The target is the SH3 domain of dog tight junction protein ZO-3: GDSFYIRTHFELEASPPSGLGFTRGDVFHVLDTLCPGPGPSGARGTHWLAVRMGRDLREQERGIIPNQSRAEQLA

The starting antibody Fv, numbered sequentially along each chain, is: VH: QITLKESGPTLVKPTQTLTLTCTFSGFSLSTIGMGISWIRQPPGKALEWLASIDFDDDKYNNPSLKSRLTVTKDTSKNQVVLTMTNMDPVDTATYYCARKNGGWFMFFALDIWGQGTLVTVSS VL: DIQMTQSPSSLSTSVGDRVTITCRASQDIFLDLAWYQQKPGKAPKLLIYAASSLQSGVASRFSGSGSGTDFTFTISSLQPEDVATYFCQQDDGKTSTFGQGTKLEIK

Predicted structure:
Amino acid sequence: GDSFYIRTHFELEASPPSGLGFTRGDVFHVLDTLCPGPGPSGARGTHWLAVRMGRDLREQERGIIPNQSRAEQLA
Amino acid sequence: QITLKESGPTLVKPTQTLTLTCTFSGFSLSTIGMGISWIRQPPGKALEWLASIDFDDDKYNNPSLKSRLTVTKDTSKNQVVLTMTNMDPVDTATYYCARKNGGWFMFFALDIWGQGTLVTVSS
Amino acid sequence: DIQMTQSPSSLSTSVGDRVTITCRASQDIFLDLAWYQQKPGKAPKLLIYAASSLQSGVASRFSGSGSGTDFTFTISSLQPEDVATYFCQQDDGKTSTFGQGTKLEIK
């Protein structure tokens, strides 16, 4: 997995315990692109491990967000 | 392959309205996070952002030129049109269109540019 | 209305040297900064987005850093093909402002 920053251009409700919610314009630091997905199977290839970033680059909550392929399916 | 190309008149007279068309291929302007920006550059000078139009039809104009600029799109023709009124010799510049790309998750940047078209404003 | 100020306006240096160009925003722009290279007679080319992310296909000698108001663009070892004018750009997805550019030449 790669490490990089993203800005979201869509909305998603949080999916506890690990799924982060966001609104348009939120910034995340993606830490791992090969993260296991939610649920008992933990299937890989659908989610990224990420940390929400504040404007001062302070790390906030950590969790998973959908990767691009999964985001396209949800749309 | 992604391409953009500017077309329109290369010579206009002062006070006339300039209309430029950006024709693009290889992507859809209906895709989330996509847009087209117009930028100009007077010979030997800095780049100046003019206007942009996004996938959801949001439009943004440079505040210093706001009343002179109109940007529209025709998604079915893969075209974006810039209209700039009351042209003056100081508006002589190379005019570019560029893809404004945020995708689903990217910070916006102008990742693919057209070759540009020089527009001369002279009597 | 955001002003972007680049420094220096021109620079002449030798092949192999480290090049540093700075860009200052008139207000906090977070990470909404890109760097472009423009060779004479050509359209600009995106090098760096989100202040520090390298665009695909861009050589690793180019890098960017900073957040907020102060940003730095670096060429770790100048190559002959890097002769160009470099522009920073603030773009939050709505309005945008370019810096005035930095002309880079080889001695």

All structures and binding outcomes here are computed estimates, and none has been measured.

Problem: With heavy glycine 103 to aspartate and methionine 106 to phenylalanine, does the binder become less sticky?

Solution: Yes, it is predicted to be less sticky. Originally, heavy Gly103 grazes target His9 and the heavy Met106 backbone hydrogen-bonds to it. The candidate has no reliable pose, and neither change can be blamed alone.

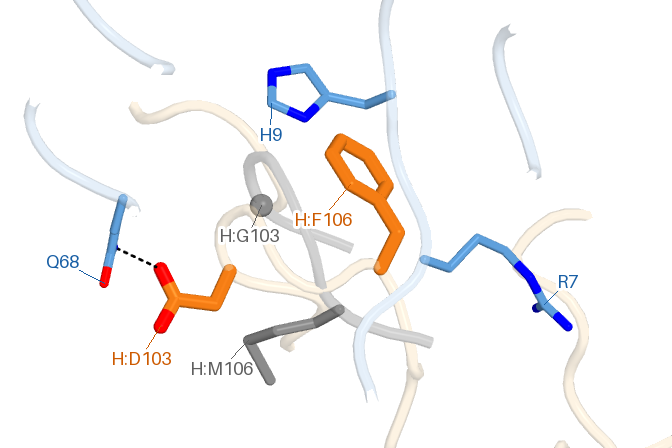
Heavy glycine 103 to aspartate and methionine 106 to phenylalanine, old side chains gray and new orange, with target Arg7, His9 and Gln68 in blue. Only one of the repeated predictions is pictured each time, with dashes for its possible hydrogen bonds; only those that persist from model to model count as bonds in the text.

Problem: Would one expect the candidate with heavy glycine 102 to leucine to bind less well than the running best?

Solution: Yes, weaker binding is predicted. The glycine backbone hydrogen-bonds to target His9, whereas the leucine candidate cannot be placed confidently. The loop probably needs glycine's small size or flexibility.

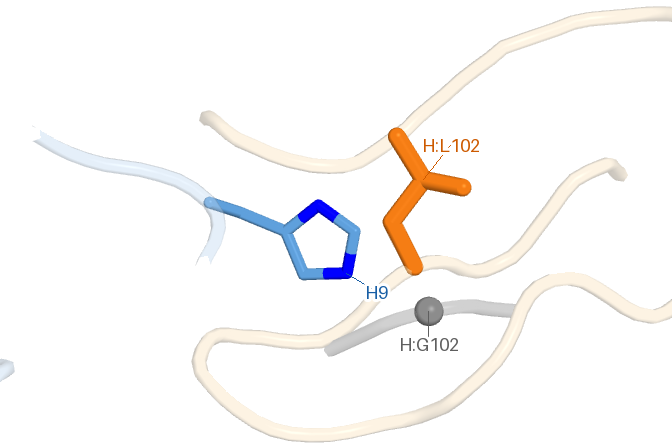
Heavy glycine 102 to leucine, beside target His9.

Problem: Briefly, what is the expected effect of heavy glycine 102 to tyrosine and methionine 106 to isoleucine?

Solution: They are expected to diminish binding. Both original residues bond to target His9 through their backbones. The new pose is uncertain, but a ring replacing glycine may distort this stretch.

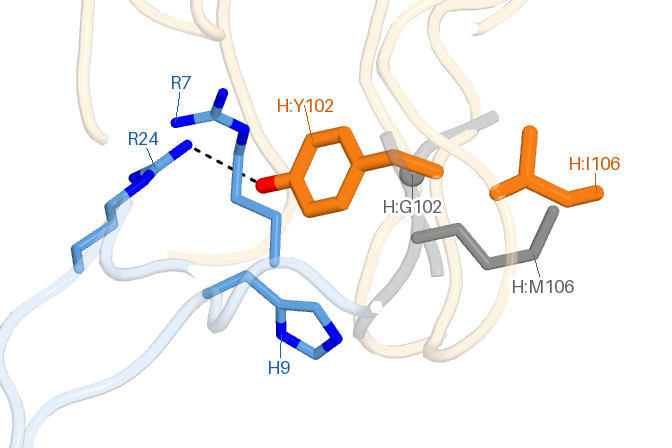
Heavy glycine 102 to tyrosine and methionine 106 to isoleucine, with target Arg7, His9 and Arg24.

Problem: Do heavy aspartate 56 to glutamine, glycine 102 to tyrosine and phenylalanine 107 to lysine tighten or loosen the modelled complex?

Solution: They loosen the modelled complex, leaving no dependable pose. Heavy Phe107 normally lies against target Tyr5, Ile6, Arg7 and Val27, a patch that may disfavor positive lysine, though losing the glycine could also explain the result.

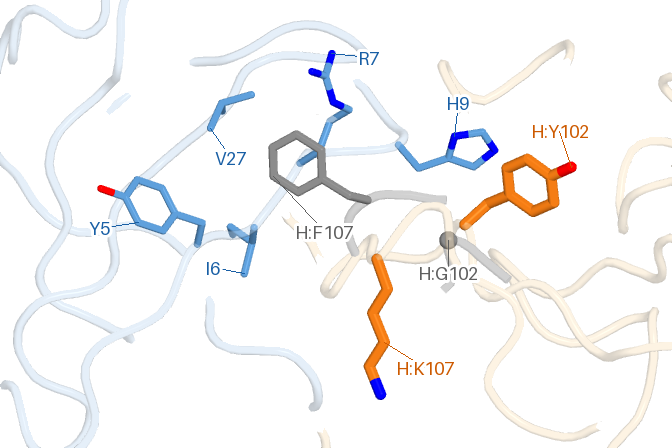
Heavy phenylalanine 107 to lysine and glycine 102 to tyrosine, with target Tyr5, Arg7, His9 and Val27.

Problem: What happens if we go with heavy tryptophan 104 to glutamine, phenylalanine 105 to glutamine and methionine 106 to tyrosine?

Solution: Predicted binding gets weaker. Both original rings rest against target Phe10, Gln68 and Ala71. The new contacts are unresolved, but polar glutamines plausibly replace that packing poorly.

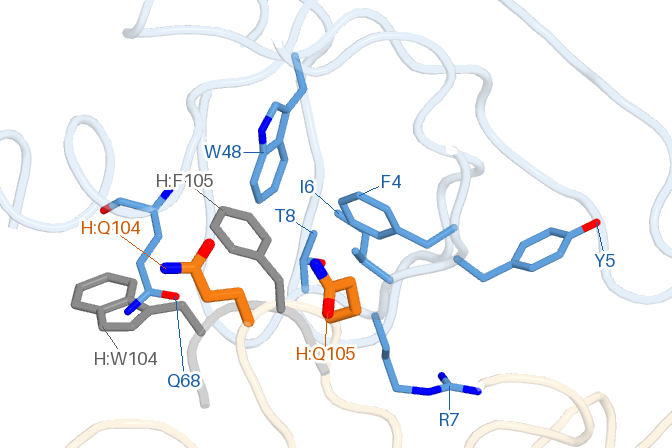
Heavy tryptophan 104 and phenylalanine 105 to glutamine, overlaid on the earlier pose near target Ile6, Trp48 and Gln68.

Problem: With heavy phenylalanine 55 to tyrosine and phenylalanine 108 to glutamate, does the binder become less sticky?

Solution: No, it is predicted to be stickier and becomes the running best. Heavy Glu108 keeps the contact with target His9, and its negative charge adds a salt bridge to target Arg7. Heavy Phe55 has no steady partner, whereas Tyr55 bonds to the target's His9 backbone and leans on its Arg24. Heavy Asp54 and Asp58 also gain bridges to that arginine. Either change, or both, may be responsible.

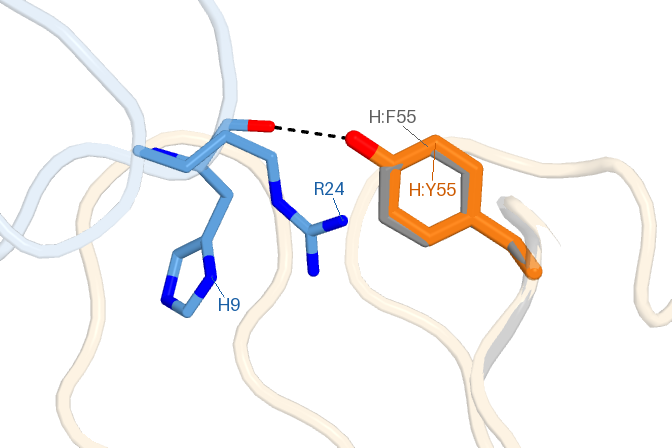
Heavy phenylalanine 55 to tyrosine near target His9 and Arg24, with the old binder overlaid on the new pose.

Problem: Would one expect poorer binding from heavy tyrosine 55 to tryptophan, phenylalanine 105 to tyrosine and glutamate 108 to aspartate?

Solution: Yes, weaker binding is expected. Heavy Tyr105 gains a hydrogen bond to the target Pro66 backbone, but heavy Trp55 loses the bond to target His9. Heavy Asp108, perhaps too short, loses the bridge to target Arg7.

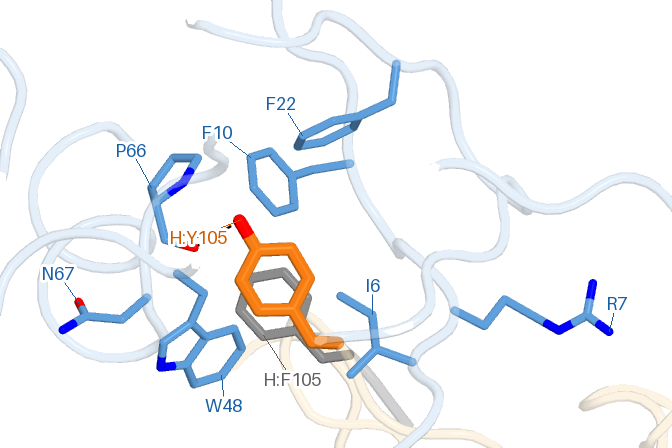
Heavy phenylalanine 105 to tyrosine, among target Phe10, Trp48 and Pro66.

Problem: In short, what should we expect from heavy aspartate 58 to serine, phenylalanine 105 to methionine and phenylalanine 107 to leucine?

Solution: Binding is expected to diminish greatly. The changes remove an acid paired with target Arg24 and two rings contacting target Ile6. No trustworthy pose emerges to show what replaces them.

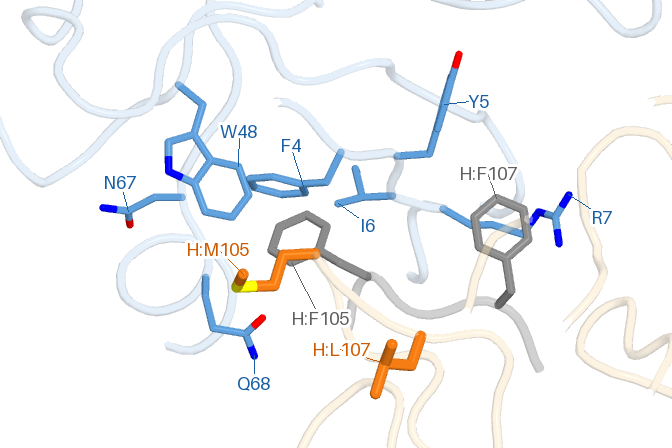
Heavy phenylalanine 105 to methionine and phenylalanine 107 to leucine, with target Tyr5, Ile6 and Trp48.

Problem: Do heavy glycine 33 to asparagine and aspartate 56 to threonine tighten or loosen the complex?

Solution: They loosen it in the model. Heavy Asn33 hydrogen-bonds to target His9, which glycine only brushes. However, heavy positions 54 and 56 lose their bridges to target Arg24, and heavy Tyr55 loses its contacts, apparently outweighing the gains.

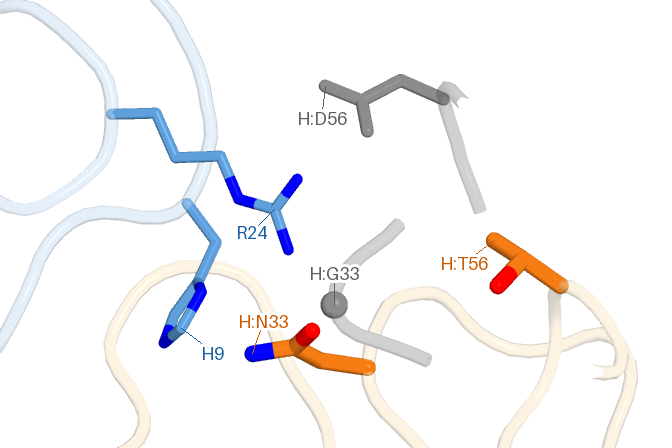
Heavy glycine 33 to asparagine and aspartate 56 to threonine, with target His9 and Arg24.

Problem: What happens to binding with heavy aspartate 54 to glycine?

Solution: Predicted binding gets much weaker. The aspartate's salt bridge to target Arg24 is removed and the pose becomes uncertain, suggesting that its charge, or its support of the loop, matters.

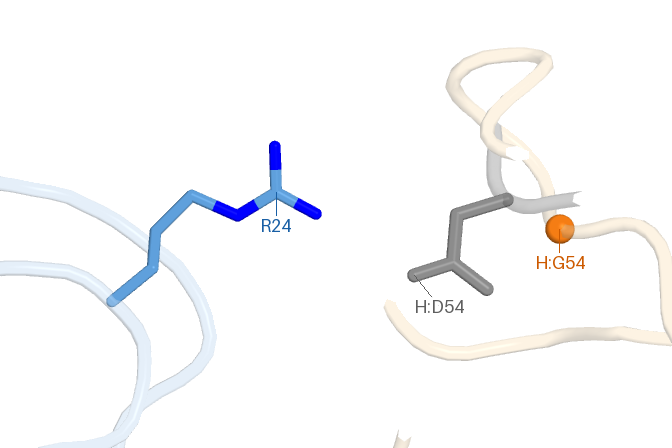
Heavy aspartate 54 to glycine, beside target Arg24.

Problem: With heavy tyrosine 55 to glutamate and phenylalanine 107 to arginine, is the binder less sticky?

Solution: Yes, far less sticky in the prediction, with no settled pose. The rings contacting target Arg24 and Val27 are gone, and the new arginine might repel target Arg7.

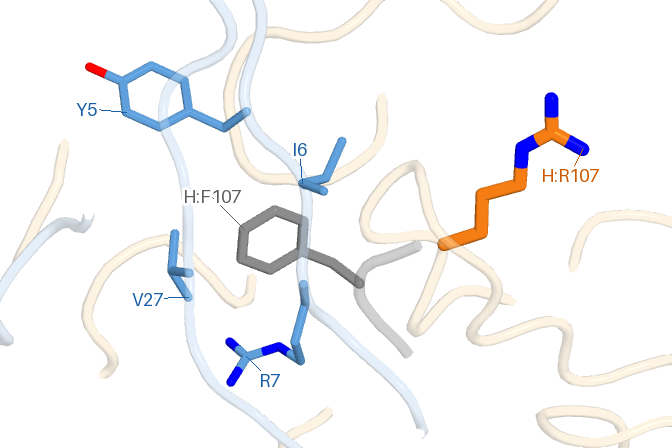
Heavy phenylalanine 107 to arginine, with target Tyr5, Ile6, Arg7 and Val27.

Problem: Would one expect poorer binding from heavy phenylalanine 107 to tryptophan, light phenylalanine 30 to tyrosine and light aspartate 92 to glutamate?

Solution: Yes, weaker binding is predicted. Heavy Trp107 keeps the same partners, light Tyr30 bonds to the target Gly54 backbone, and light Glu92 loses a faint contact with target Arg7. The cost may lie elsewhere: heavy Asp54 and Asp58 lose their salt bridges, and heavy Tyr55 its hydrogen bond.

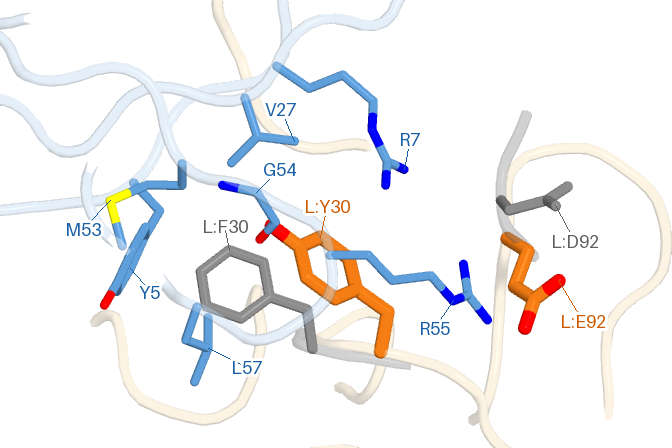
Light phenylalanine 30 to tyrosine and aspartate 92 to glutamate, with target Arg7, Val27, Gly54 and Leu57.

Problem: A short answer, please: what is the expected effect of heavy tyrosine 55 to lysine and phenylalanine 107 to leucine?

Solution: They are expected to diminish binding sharply. Lysine may repel target Arg24, where tyrosine rests, and leucine may cover target Tyr5 and Val27 less fully, although the pose is too uncertain to confirm either.

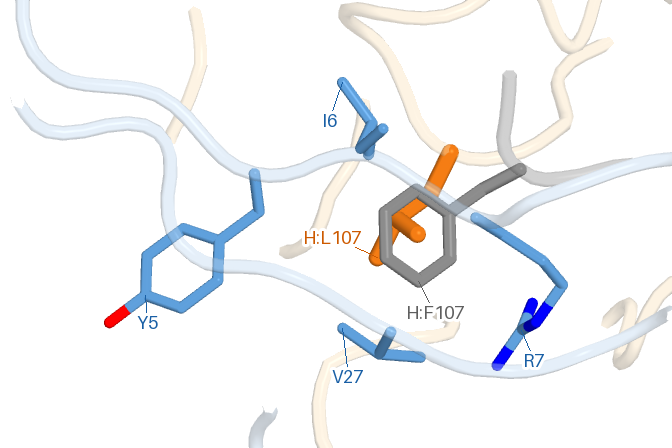
Heavy phenylalanine 107 to leucine, with target Tyr5, Ile6, Arg7 and Val27.

Problem: Do heavy tyrosine 55 to phenylalanine, heavy phenylalanine 105 to tyrosine and light phenylalanine 30 to glycine tighten or loosen the complex?

Solution: They tighten the modelled complex, and all three carry forward. Heavy Tyr105 stays against target Phe10 and Trp48 while adding a hydrogen bond to the target Pro66 backbone. Meanwhile, heavy Phe55 lacks the bond to target His9, light Gly30 gives up target Tyr5, Val27 and Leu57, and heavy Asp54 and Asp58 lose their bridges. The new hydroxyl may compensate, but it is never tested alone and also appears in an earlier, lower-ranked candidate.

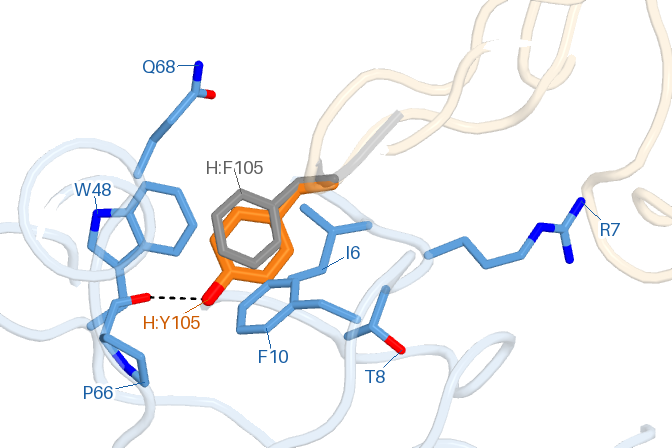
Heavy phenylalanine 105 to tyrosine, among target Ile6, Phe10, Trp48 and Pro66.

Problem: What happens if we go with heavy tryptophan 104 to valine?

Solution: Predicted binding improves, so valine joins the running best. It keeps the backbone bond to target His9 and the packing against target Phe10, Ala71 and Glu72, while heavy Ile32 takes over target Ala75. A compact nonpolar side chain seems to fit better beside this helix.

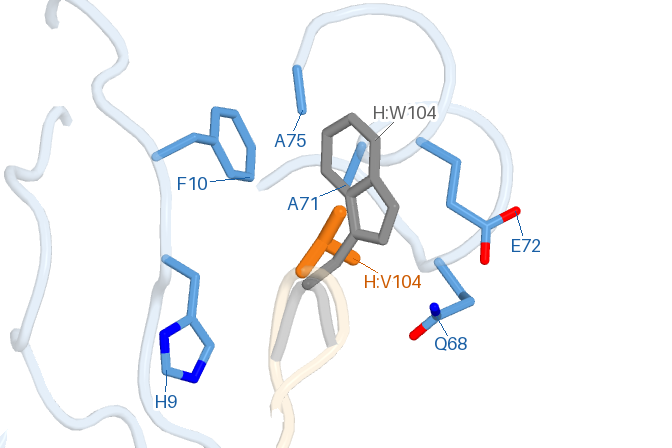
Heavy tryptophan 104 to valine, with target His9, Phe10, Ala71, Glu72 and Ala75.

Problem: With heavy glycine 103 to threonine, does the binder become less sticky?

Solution: Yes, it is predicted to be far less sticky. Both residues merely skim target His9, and threonine also brushes target Gln68, so contacts do not explain the drop. The loop may need a backbone shape that favors glycine.

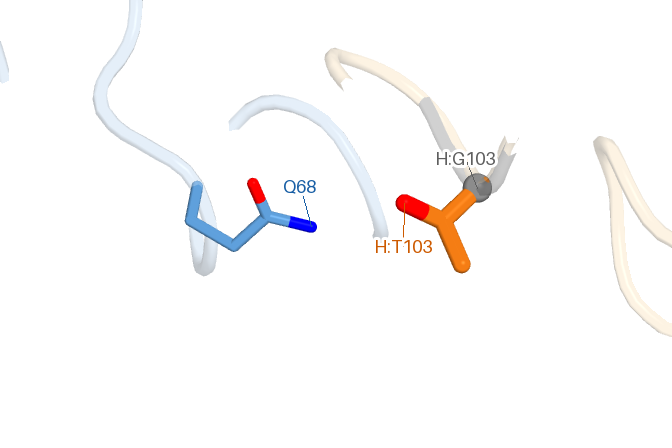
Heavy glycine 103 to threonine, beside target Gln68.

Problem: Would one expect poorer binding from heavy aspartate 54 to glycine and glycine 102 to proline?

Solution: Yes, much weaker binding is expected. The bridge from heavy Asp54 to target Arg24, present again in the running best, disappears. So does the backbone bond from heavy position 102 to target His9, perhaps because proline is rigid and lacks an amide hydrogen.

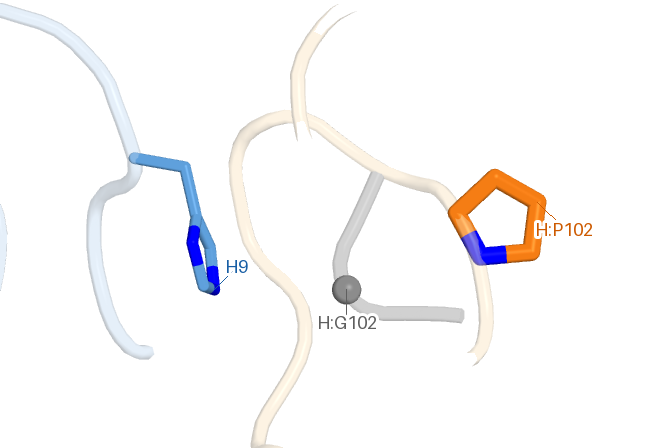
Heavy glycine 102 to proline, beside target His9.

Problem: Briefly, what is the expected effect of heavy isoleucine 32 to proline?

Solution: It is expected to diminish binding. Isoleucine nestles against target Phe10 and Ala75, while proline only grazes target His9, so lost nonpolar packing is a likely cause.

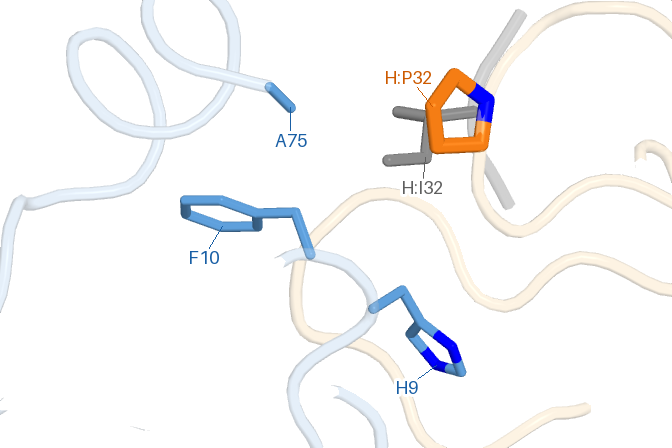
Heavy isoleucine 32 to proline, with target His9, Phe10 and Ala75.

The overall best, predicted to bind far better than the start, carries heavy tryptophan 104 to valine, phenylalanine 105 to tyrosine and phenylalanine 108 to glutamate, plus light phenylalanine 30 to glycine: VH: QITLKESGPTLVKPTQTLTLTCTFSGFSLSTIGMGISWIRQPPGKALEWLASIDFDDDKYNNPSLKSRLTVTKDTSKNQVVLTMTNMDPVDTATYYCARKNGGVYMFEALDIWGQGTLVTVSS VL: DIQMTQSPSSLSTSVGDRVTITCRASQDIGLDLAWYQQKPGKAPKLLIYAASSLQSGVASRFSGSGSGTDFTFTISSLQPEDVATYFCQQDDGKTSTFGQGTKLEIK

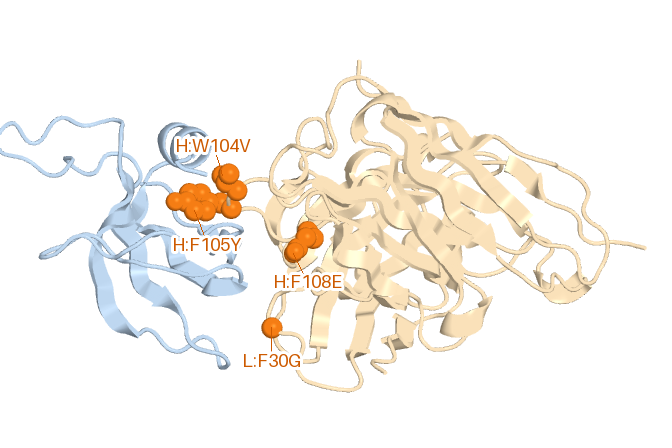
The whole final complex, target pale blue and binder pale orange, with side chains that differ from the start as orange spheres.

The predictions favor an interface carried by the third heavy-chain binding loop, whose backbone bonds to target Arg7 and His9. That loop does best with glycines at 102 and 103, compact valine at 104, tyrosine at 105 reaching target Pro66, and phenylalanine at 107 against target Tyr5 and Val27.

Around it, they favor acids facing arginines: heavy Glu108 and light Asp32 for target Arg7, and heavy Asp54 and Asp56 for target Arg24. Heavy Ile32 and light Leu31 add nonpolar packing.

Single changes argue against enlarging heavy Gly102 or Gly103, removing the heavy Asp54 side chain, or putting proline at heavy 32. Combined changes suggest, less directly, avoiding nonaromatic residues at heavy 105 and 107, a charge at heavy 55, and a shorter acid at heavy 108.